# Shaping a minibinder for a carboxymuconolactone decarboxylase family protein

The target was a bacterial carboxymuconolactone decarboxylase family protein.

Target sequence: MECRPDLLAANWAKTKATLFAGRLPLTTKVLMGVVVSAVRGSTGTLAPFLRLLISRADVGRPVLAAVMENRLDDPALSPVEGAVLTFARAAAADLRPSKEGLRAAGLDDEEIFEVVATVDLATSLGAFTDGLGIEPELSSP

Starting binder sequence: DLIKFYERILDLIDENSKSPEAINYRISLKAFIEAKKELKKRGYSSDEEFYKLAKKKYKKKIAKLN

The predicted pose of the binder on its target:
């Protein structure tokens, strides 16, 4: 695990910039990680993304139930939450997701970039952890 | 308590849901719960050992669906 600390540091820097900074709420991006992990079958990232929810008290039970039941059009989801999670689900399934739903929900280009970056992060971490059997660095200090 | 947390999430999912995503969440959560219980019984608490064991249990459960 510690044979390339430079690569582990780079993964943490990307995770920190993507999840723990930016304009989108942390909880929304963590839920995107949950959706991407599940669609791609990446148990190595599903567990740590879910664990981040226990340390973040702002996830409502109706939102979590909608996500776990794959009801991304559920009225418990805000328009932004629904649009972002729907985008993440499609992107993770290698479909061609449209940015139009994101724009209709009010996201600007910077926020859309952040959505894409979050999906990319969850996908790449899943491949990395599954390939090497190592824990991703998702924990907050 | 992660076991109770995973059990609470699992309770949100209809057991009879045919959604592939909901099925995958259910199987994953069951694997996480079993792995945590097994490691607690053995006295282990390493995150690396948990993820390795959980992945093994997940793959076994997925194979039974086929």

Every structure and every shift in binding described here was predicted by computer, and none was measured.

## Helix 3, helix 1 and the loop after helix 1

The first design made the change Y51A in the binder's helix 3, where the tyrosine had rested against the target's A47 and P48 and hydrogen-bonded to its R51. Introducing Y51A gave a predicted improvement in binding, and the change was kept. The alanine gave up those contacts and sat against the target's E135 instead. The large ring may have cost more in crowding than its hydrogen bond repaid.

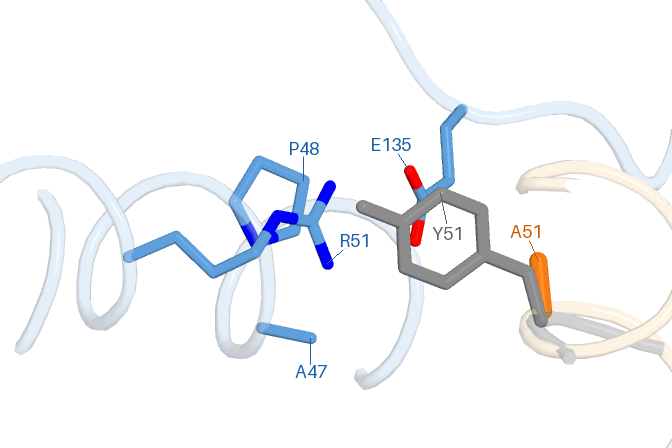
Y51A, with the old side chain in gray, the new one in orange and the target's A47, P48, R51 and E135 in blue. Each close-up shows one of several predicted models, with close polar atoms joined by dashes; the text follows the consensus of the predictions, so the two can differ.

Next came I13M, in the loop after helix 1, where the isoleucine lay against the target's M68. Upon this change, the complex was predicted to form less readily, so I13 stayed. Methionine reached both M68 and E69 on the target, but the binder's neighboring L12 lost touch with the target's A65. A longer, more flexible side chain may have unsettled the packing next door.

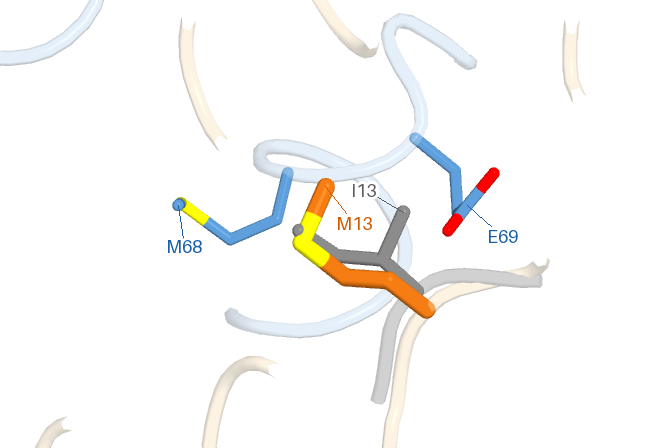
I13M beside the target's M68 and E69.

F5Y put a hydroxyl on a helix 1 ring that leaned on the target's L50 and I54. Adding it to the binder was expected to make binding no different, and it was not carried forward. Tyrosine touched the same target residues, which suggests that the ring did the work and the hydroxyl found nothing useful to do.

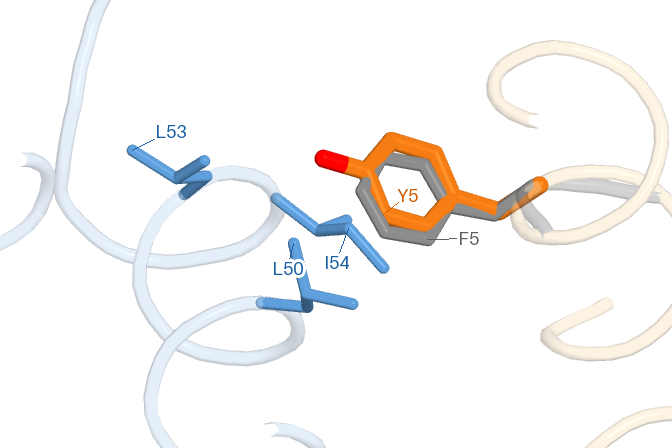
F5Y with the target's L50, L53 and I54.

Back in helix 3, F50H replaced a phenylalanine that touched the target's A47. With F50H, the binder ranked below the best design so far in predicted binding, and the change was dropped. Histidine held no lasting contact with the target. Its smaller, more polar ring was probably a poorer partner for the methyl group of an alanine.

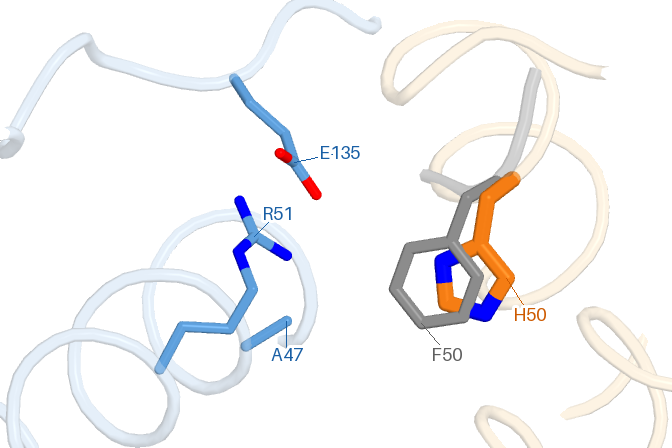
F50H near the target's A47, R51 and E135.

## Facing the target's N70, T43 and R51

The next design paired I13V in the loop with E21H in helix 2. I13 had touched the target's M68, while E21 lay against the target's N70 and hydrogen-bonded to it. When both changes were introduced into the best design so far, predicted binding declined, and neither was kept.

Both new residues preserved those contacts, but the binder's L12 again slipped away from the target's A65. That echo of I13M hints that isoleucine helped position its neighbor, though the decline cannot be pinned on either change alone.

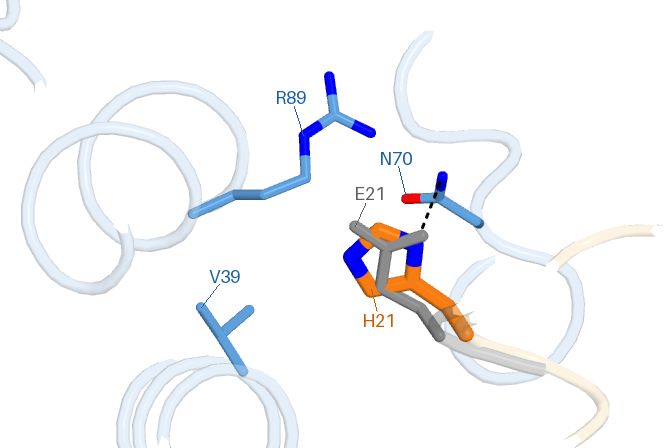
E21H with the target's V39, N70 and R89.

Y58F removed the hydroxyl from a helix 3 tyrosine that rested on the target's T43. Once it was made, the binder was predicted to grip the target about as tightly as the best design so far, and Y58 stayed. Phenylalanine still met T43, so in this setting the ring seemed sufficient for the contact.

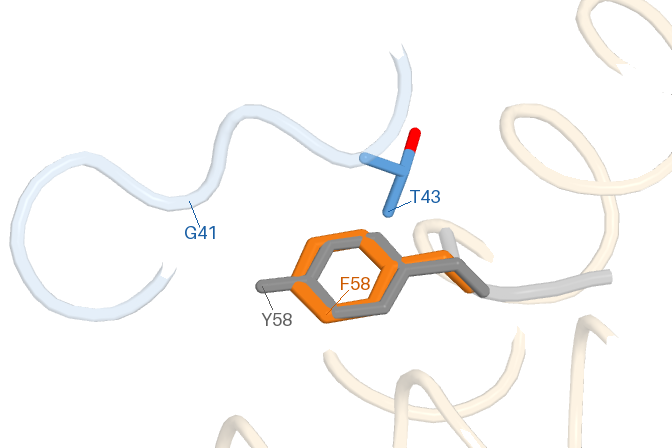
Y58F beside the target's G41 and T43.

Near the start of helix 1, L2N replaced a leucine that lay along the target's R51. Introducing it brought an improvement in computed binding, and L2N joined Y51A in the best design so far. The asparagine only grazed the target's R51 and I54, while new contacts appeared farther off, between the binder's L12 and the target's R61 and between the binder's A22 and the target's E69. A lighter, more polar touch at this end may have let the rest of the binder settle better.

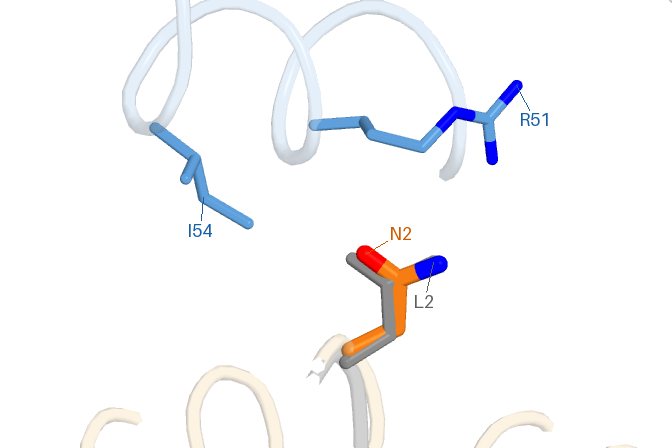
L2N with the target's R51 and I54.

E21M then exchanged the glutamate that hydrogen-bonded to the target's N70 for a nonpolar side chain. Upon this change, the modelled complex formed as readily as before, and E21 was retained. Methionine lost the hydrogen bond but lay across the target's A38, V39 and N70, and the distant contacts gained with L2N disappeared. The added hydrophobic packing may have roughly balanced these losses.

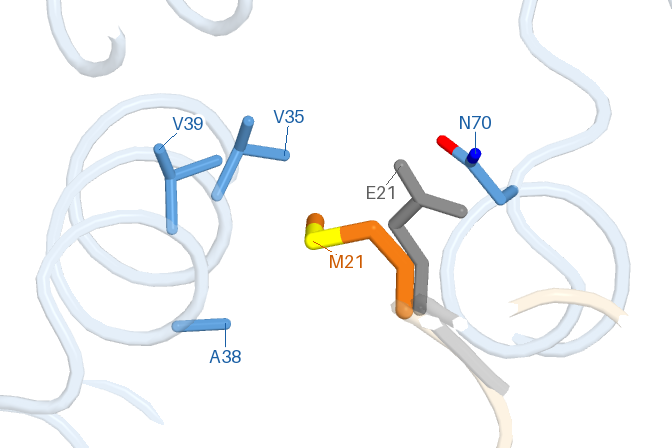
E21M among the target's V35, A38, V39 and N70.

N2S shortened the new asparagine, which had been just brushing the target's R51 and I54. Adding N2S to the binder was expected to make binding weaker, so N2 stayed. Serine made no consistent contact with the target. Since asparagine had also outdone leucine, the position may suit a polar side chain with some reach, although such faint contacts make a thin explanation.

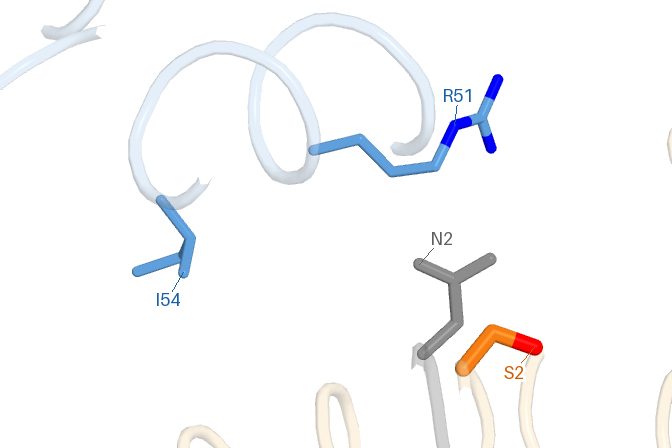
N2S near the target's R51 and I54.

## The aromatic side chains of helices 2 and 3

F32M altered a helix 2 phenylalanine that nestled among the target's T43, L46, A47 and L50. With F32M, the binder ranked far below the best design so far in predicted binding, and the change was discarded. The binder could no longer be placed on the target with any confidence, so there were no new contacts to read. The broad, rigid ring probably filled this mostly hydrophobic patch in a way that a flexible methionine could not.

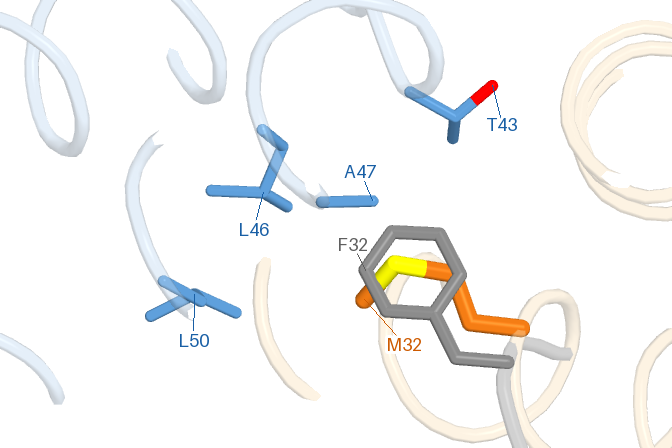
F32M with the target's T43, L46, A47 and L50.

On the same helix, Y25M replaced a tyrosine that spanned the target's V34, A38, L46 and M68. When it was introduced into the best design so far, modelled binding declined sharply, and Y25 was retained. Methionine still reached L46 and M68 but not V34 or A38. Elsewhere, the binder's S17 lost its hydrogen bond to the target's E69 and its F50 left the target's A47, although its S19 gained a hydrogen bond to the target's N70. Being hydrophobic was apparently not enough without the width of a ring.

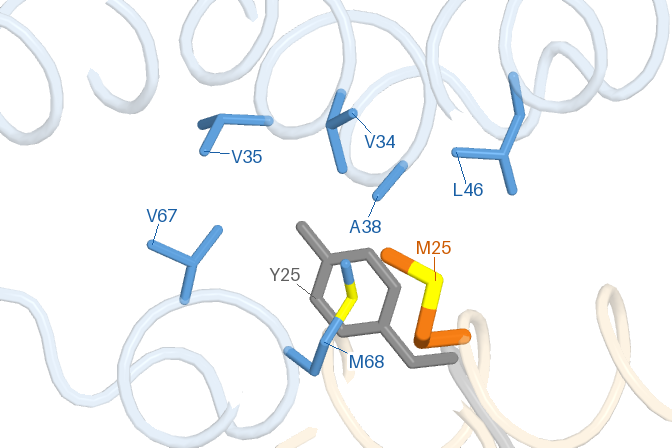
Y25M among the target's V34, V35, A38, L46, V67 and M68.

Y58F was then tried again, now in a binder carrying L2N, with the tyrosine still resting on the target's T43. Once it was made, the binder was predicted to grip the target more loosely than the best design so far, and the change was left out. Phenylalanine kept the T43 contact, so the contacts did not explain the decline. A change that looks neutral in one sequence need not stay neutral in another.

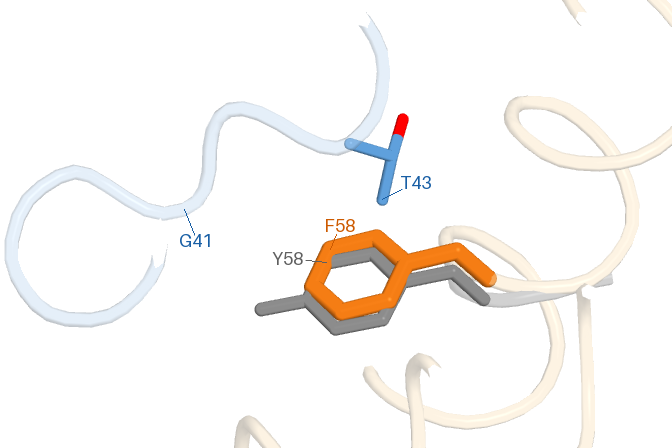
Y58F with the target's G41 and T43.

## The end of helix 1 and the length of helix 3

L12V trimmed a leucine at the end of helix 1 that touched the target's R61, L64 and A65. Introducing it yielded a predicted improvement in binding, and it was carried forward with Y51A and L2N. Valine kept the same partners, and the binder's adjacent D11 gained a salt bridge with R61. The shorter side chain may have let this end of the helix sit more snugly while still covering the hydrophobic surface.

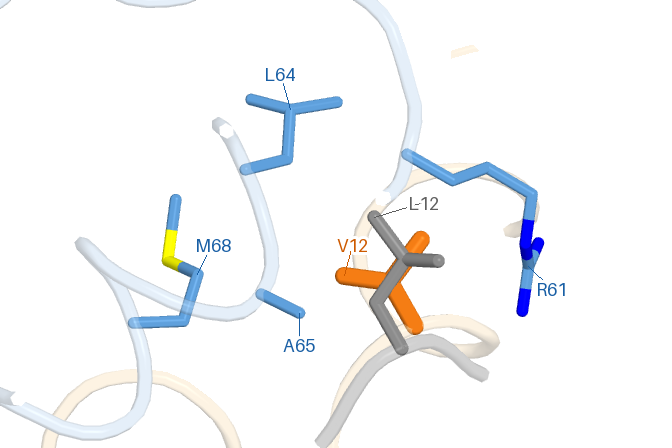
L12V with the target's R61, L64, A65 and M68.

A51F put a ring back at binder position 51, where the alanine made only glancing contact with the target's E135. Upon this change, the complex was predicted to form far less readily, and A51 stayed. Phenylalanine lay against the target's G44, and the binder's F50 lost its contact with the target's A47. Both tyrosine and phenylalanine had now fared worse than alanine, suggesting that bulk here kept helix 3 from seating well.

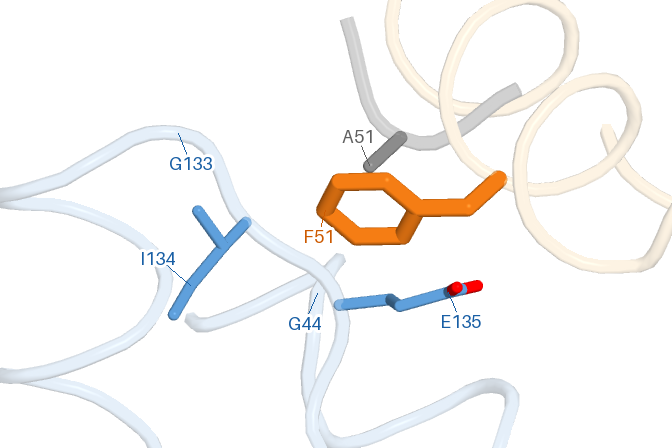
A51F near the target's G44, G133, I134 and E135.

Farther along helix 3, I62K placed a positive charge where the isoleucine had no regular partner on the target. Adding it to the binder was expected to leave binding no different, and it was not adopted. Lysine found no partner either. The position probably lay too far from the target for its chemistry to matter much.

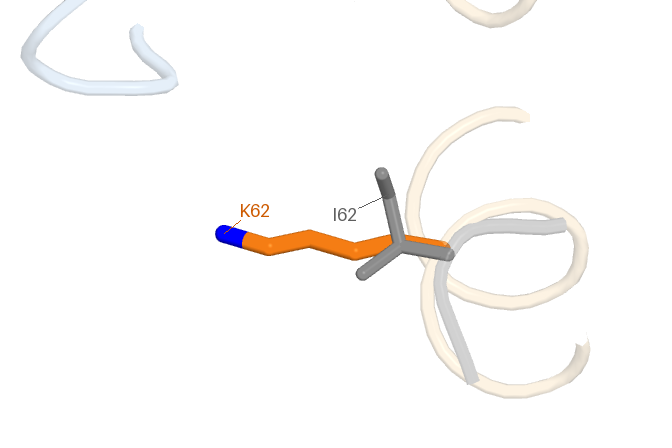
I62K, with no target residue close enough to be drawn.

## Around the target's E69, A47 and I54

Another design combined S17T in the loop with F50P in helix 3. The serine had hydrogen-bonded to the target's E69, and the phenylalanine had covered the target's A47. With this pair, the binder ranked far below the best design so far in predicted binding, and both changes were dropped.

The prediction gave no reliable arrangement of the complex. Proline is a natural suspect, since it lacks the backbone NH that a helix relies on, and losing F50 had already hurt once. But S17T was never tried alone, so its share remained unknown.

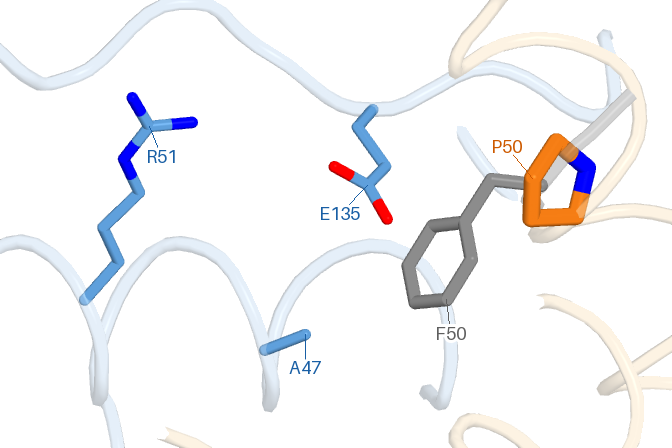
F50P with the target's A47, R51 and E135.

A22Q lengthened a small helix 2 residue that sat against the target's E69. When it was introduced into the best design so far, computed binding fell steeply, so A22 stayed. Glutamine still touched E69 and added a hydrogen bond to the backbone of the target's M68. However, the hydrogen bonds from the binder's S17 and E21 to the target's E69 and N70 were lost, as was the contact between the binder's V12 and the target's L64. The larger side chain seems to have made its own bond by displacing its neighbors.

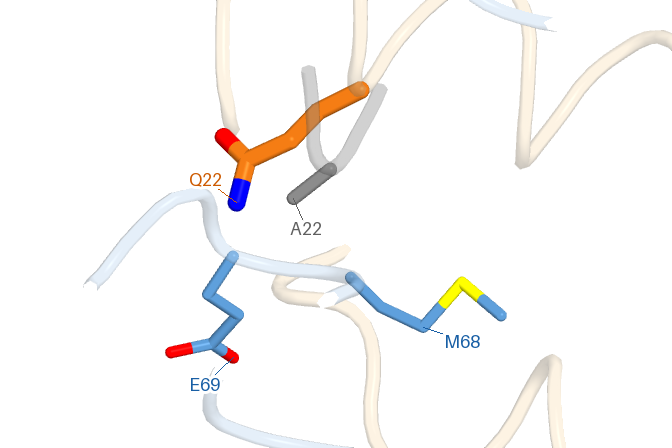
A22Q beside the target's M68 and E69.

F5L and D11G came together in helix 1. F5 had leaned on the target's L50 and I54, while D11 held the target's R61 through a salt bridge and a backbone hydrogen bond. Once both changes were made, the binder was predicted to grip the target more tightly than the best design so far, and both were kept.

Leucine met the target's R51 and I54, and glycine kept the backbone hydrogen bond without the salt bridge. The binder's Y6 moved from the target's L50 to R51, and the binder's I9 gained contacts with the target's I54 and L64. Helix 1 may have shifted to bury I9 more fully, but neither change could be credited separately.

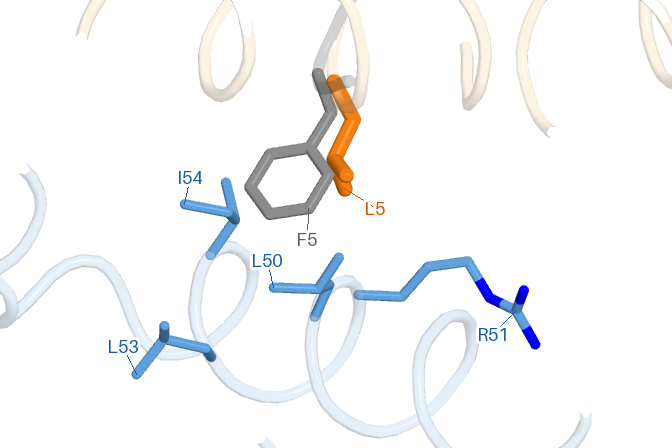
F5L with the target's L50, R51, L53 and I54.

## The interface as a whole

The best design overall carried L2N, F5L, D11G, L12V and Y51A. Its predicted binding was far better than that of the starting design, and its interface was modelled with confidence.

Final binder sequence: DNIKLYERILGVIDENSKSPEAINYRISLKAFIEAKKELKKRGYSSDEEFAKLAKKKYKKKIAKLN

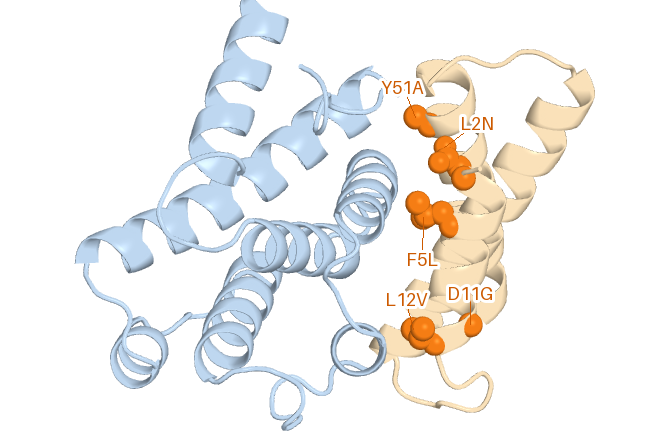
The whole final complex, with the target in pale blue, the binder in pale orange and the side chains that differ from the start as orange spheres.

Against this target, the predictions favor aromatic anchors on the binder's helix 2: Y25 against the target's V34, A38 and M68, and F32 against its T43, L46 and A47. On helix 3 they favor F50 over the target's A47 and a small alanine at position 51, with tyrosine the safer choice at 58. Along helix 1 and the following loop, they favor aliphatic side chains, with the binder's L5, I9, V12 and I13 covering the target's surface from L50 to M68, though L5 was only tried alongside G11.

The favored polar contacts are hydrogen bonds from the binder's G11 to the target's R61, from D14 and S17 to the target's E69, and from N24 and K55 to the target's backbone at A38 and D130. Binder position 21 can trade its hydrogen bond with the target's N70 for methionine's packing, and position 2 does best, among the residues tried, with asparagine.

The predictions argue against methionine in place of the aromatic anchors or I13, against giving up the phenylalanine at 50, and against bulk at binder positions 22 and 51. They favor broad rings on the target's hydrophobic patches and small side chains where a larger one would disturb the contacts around it.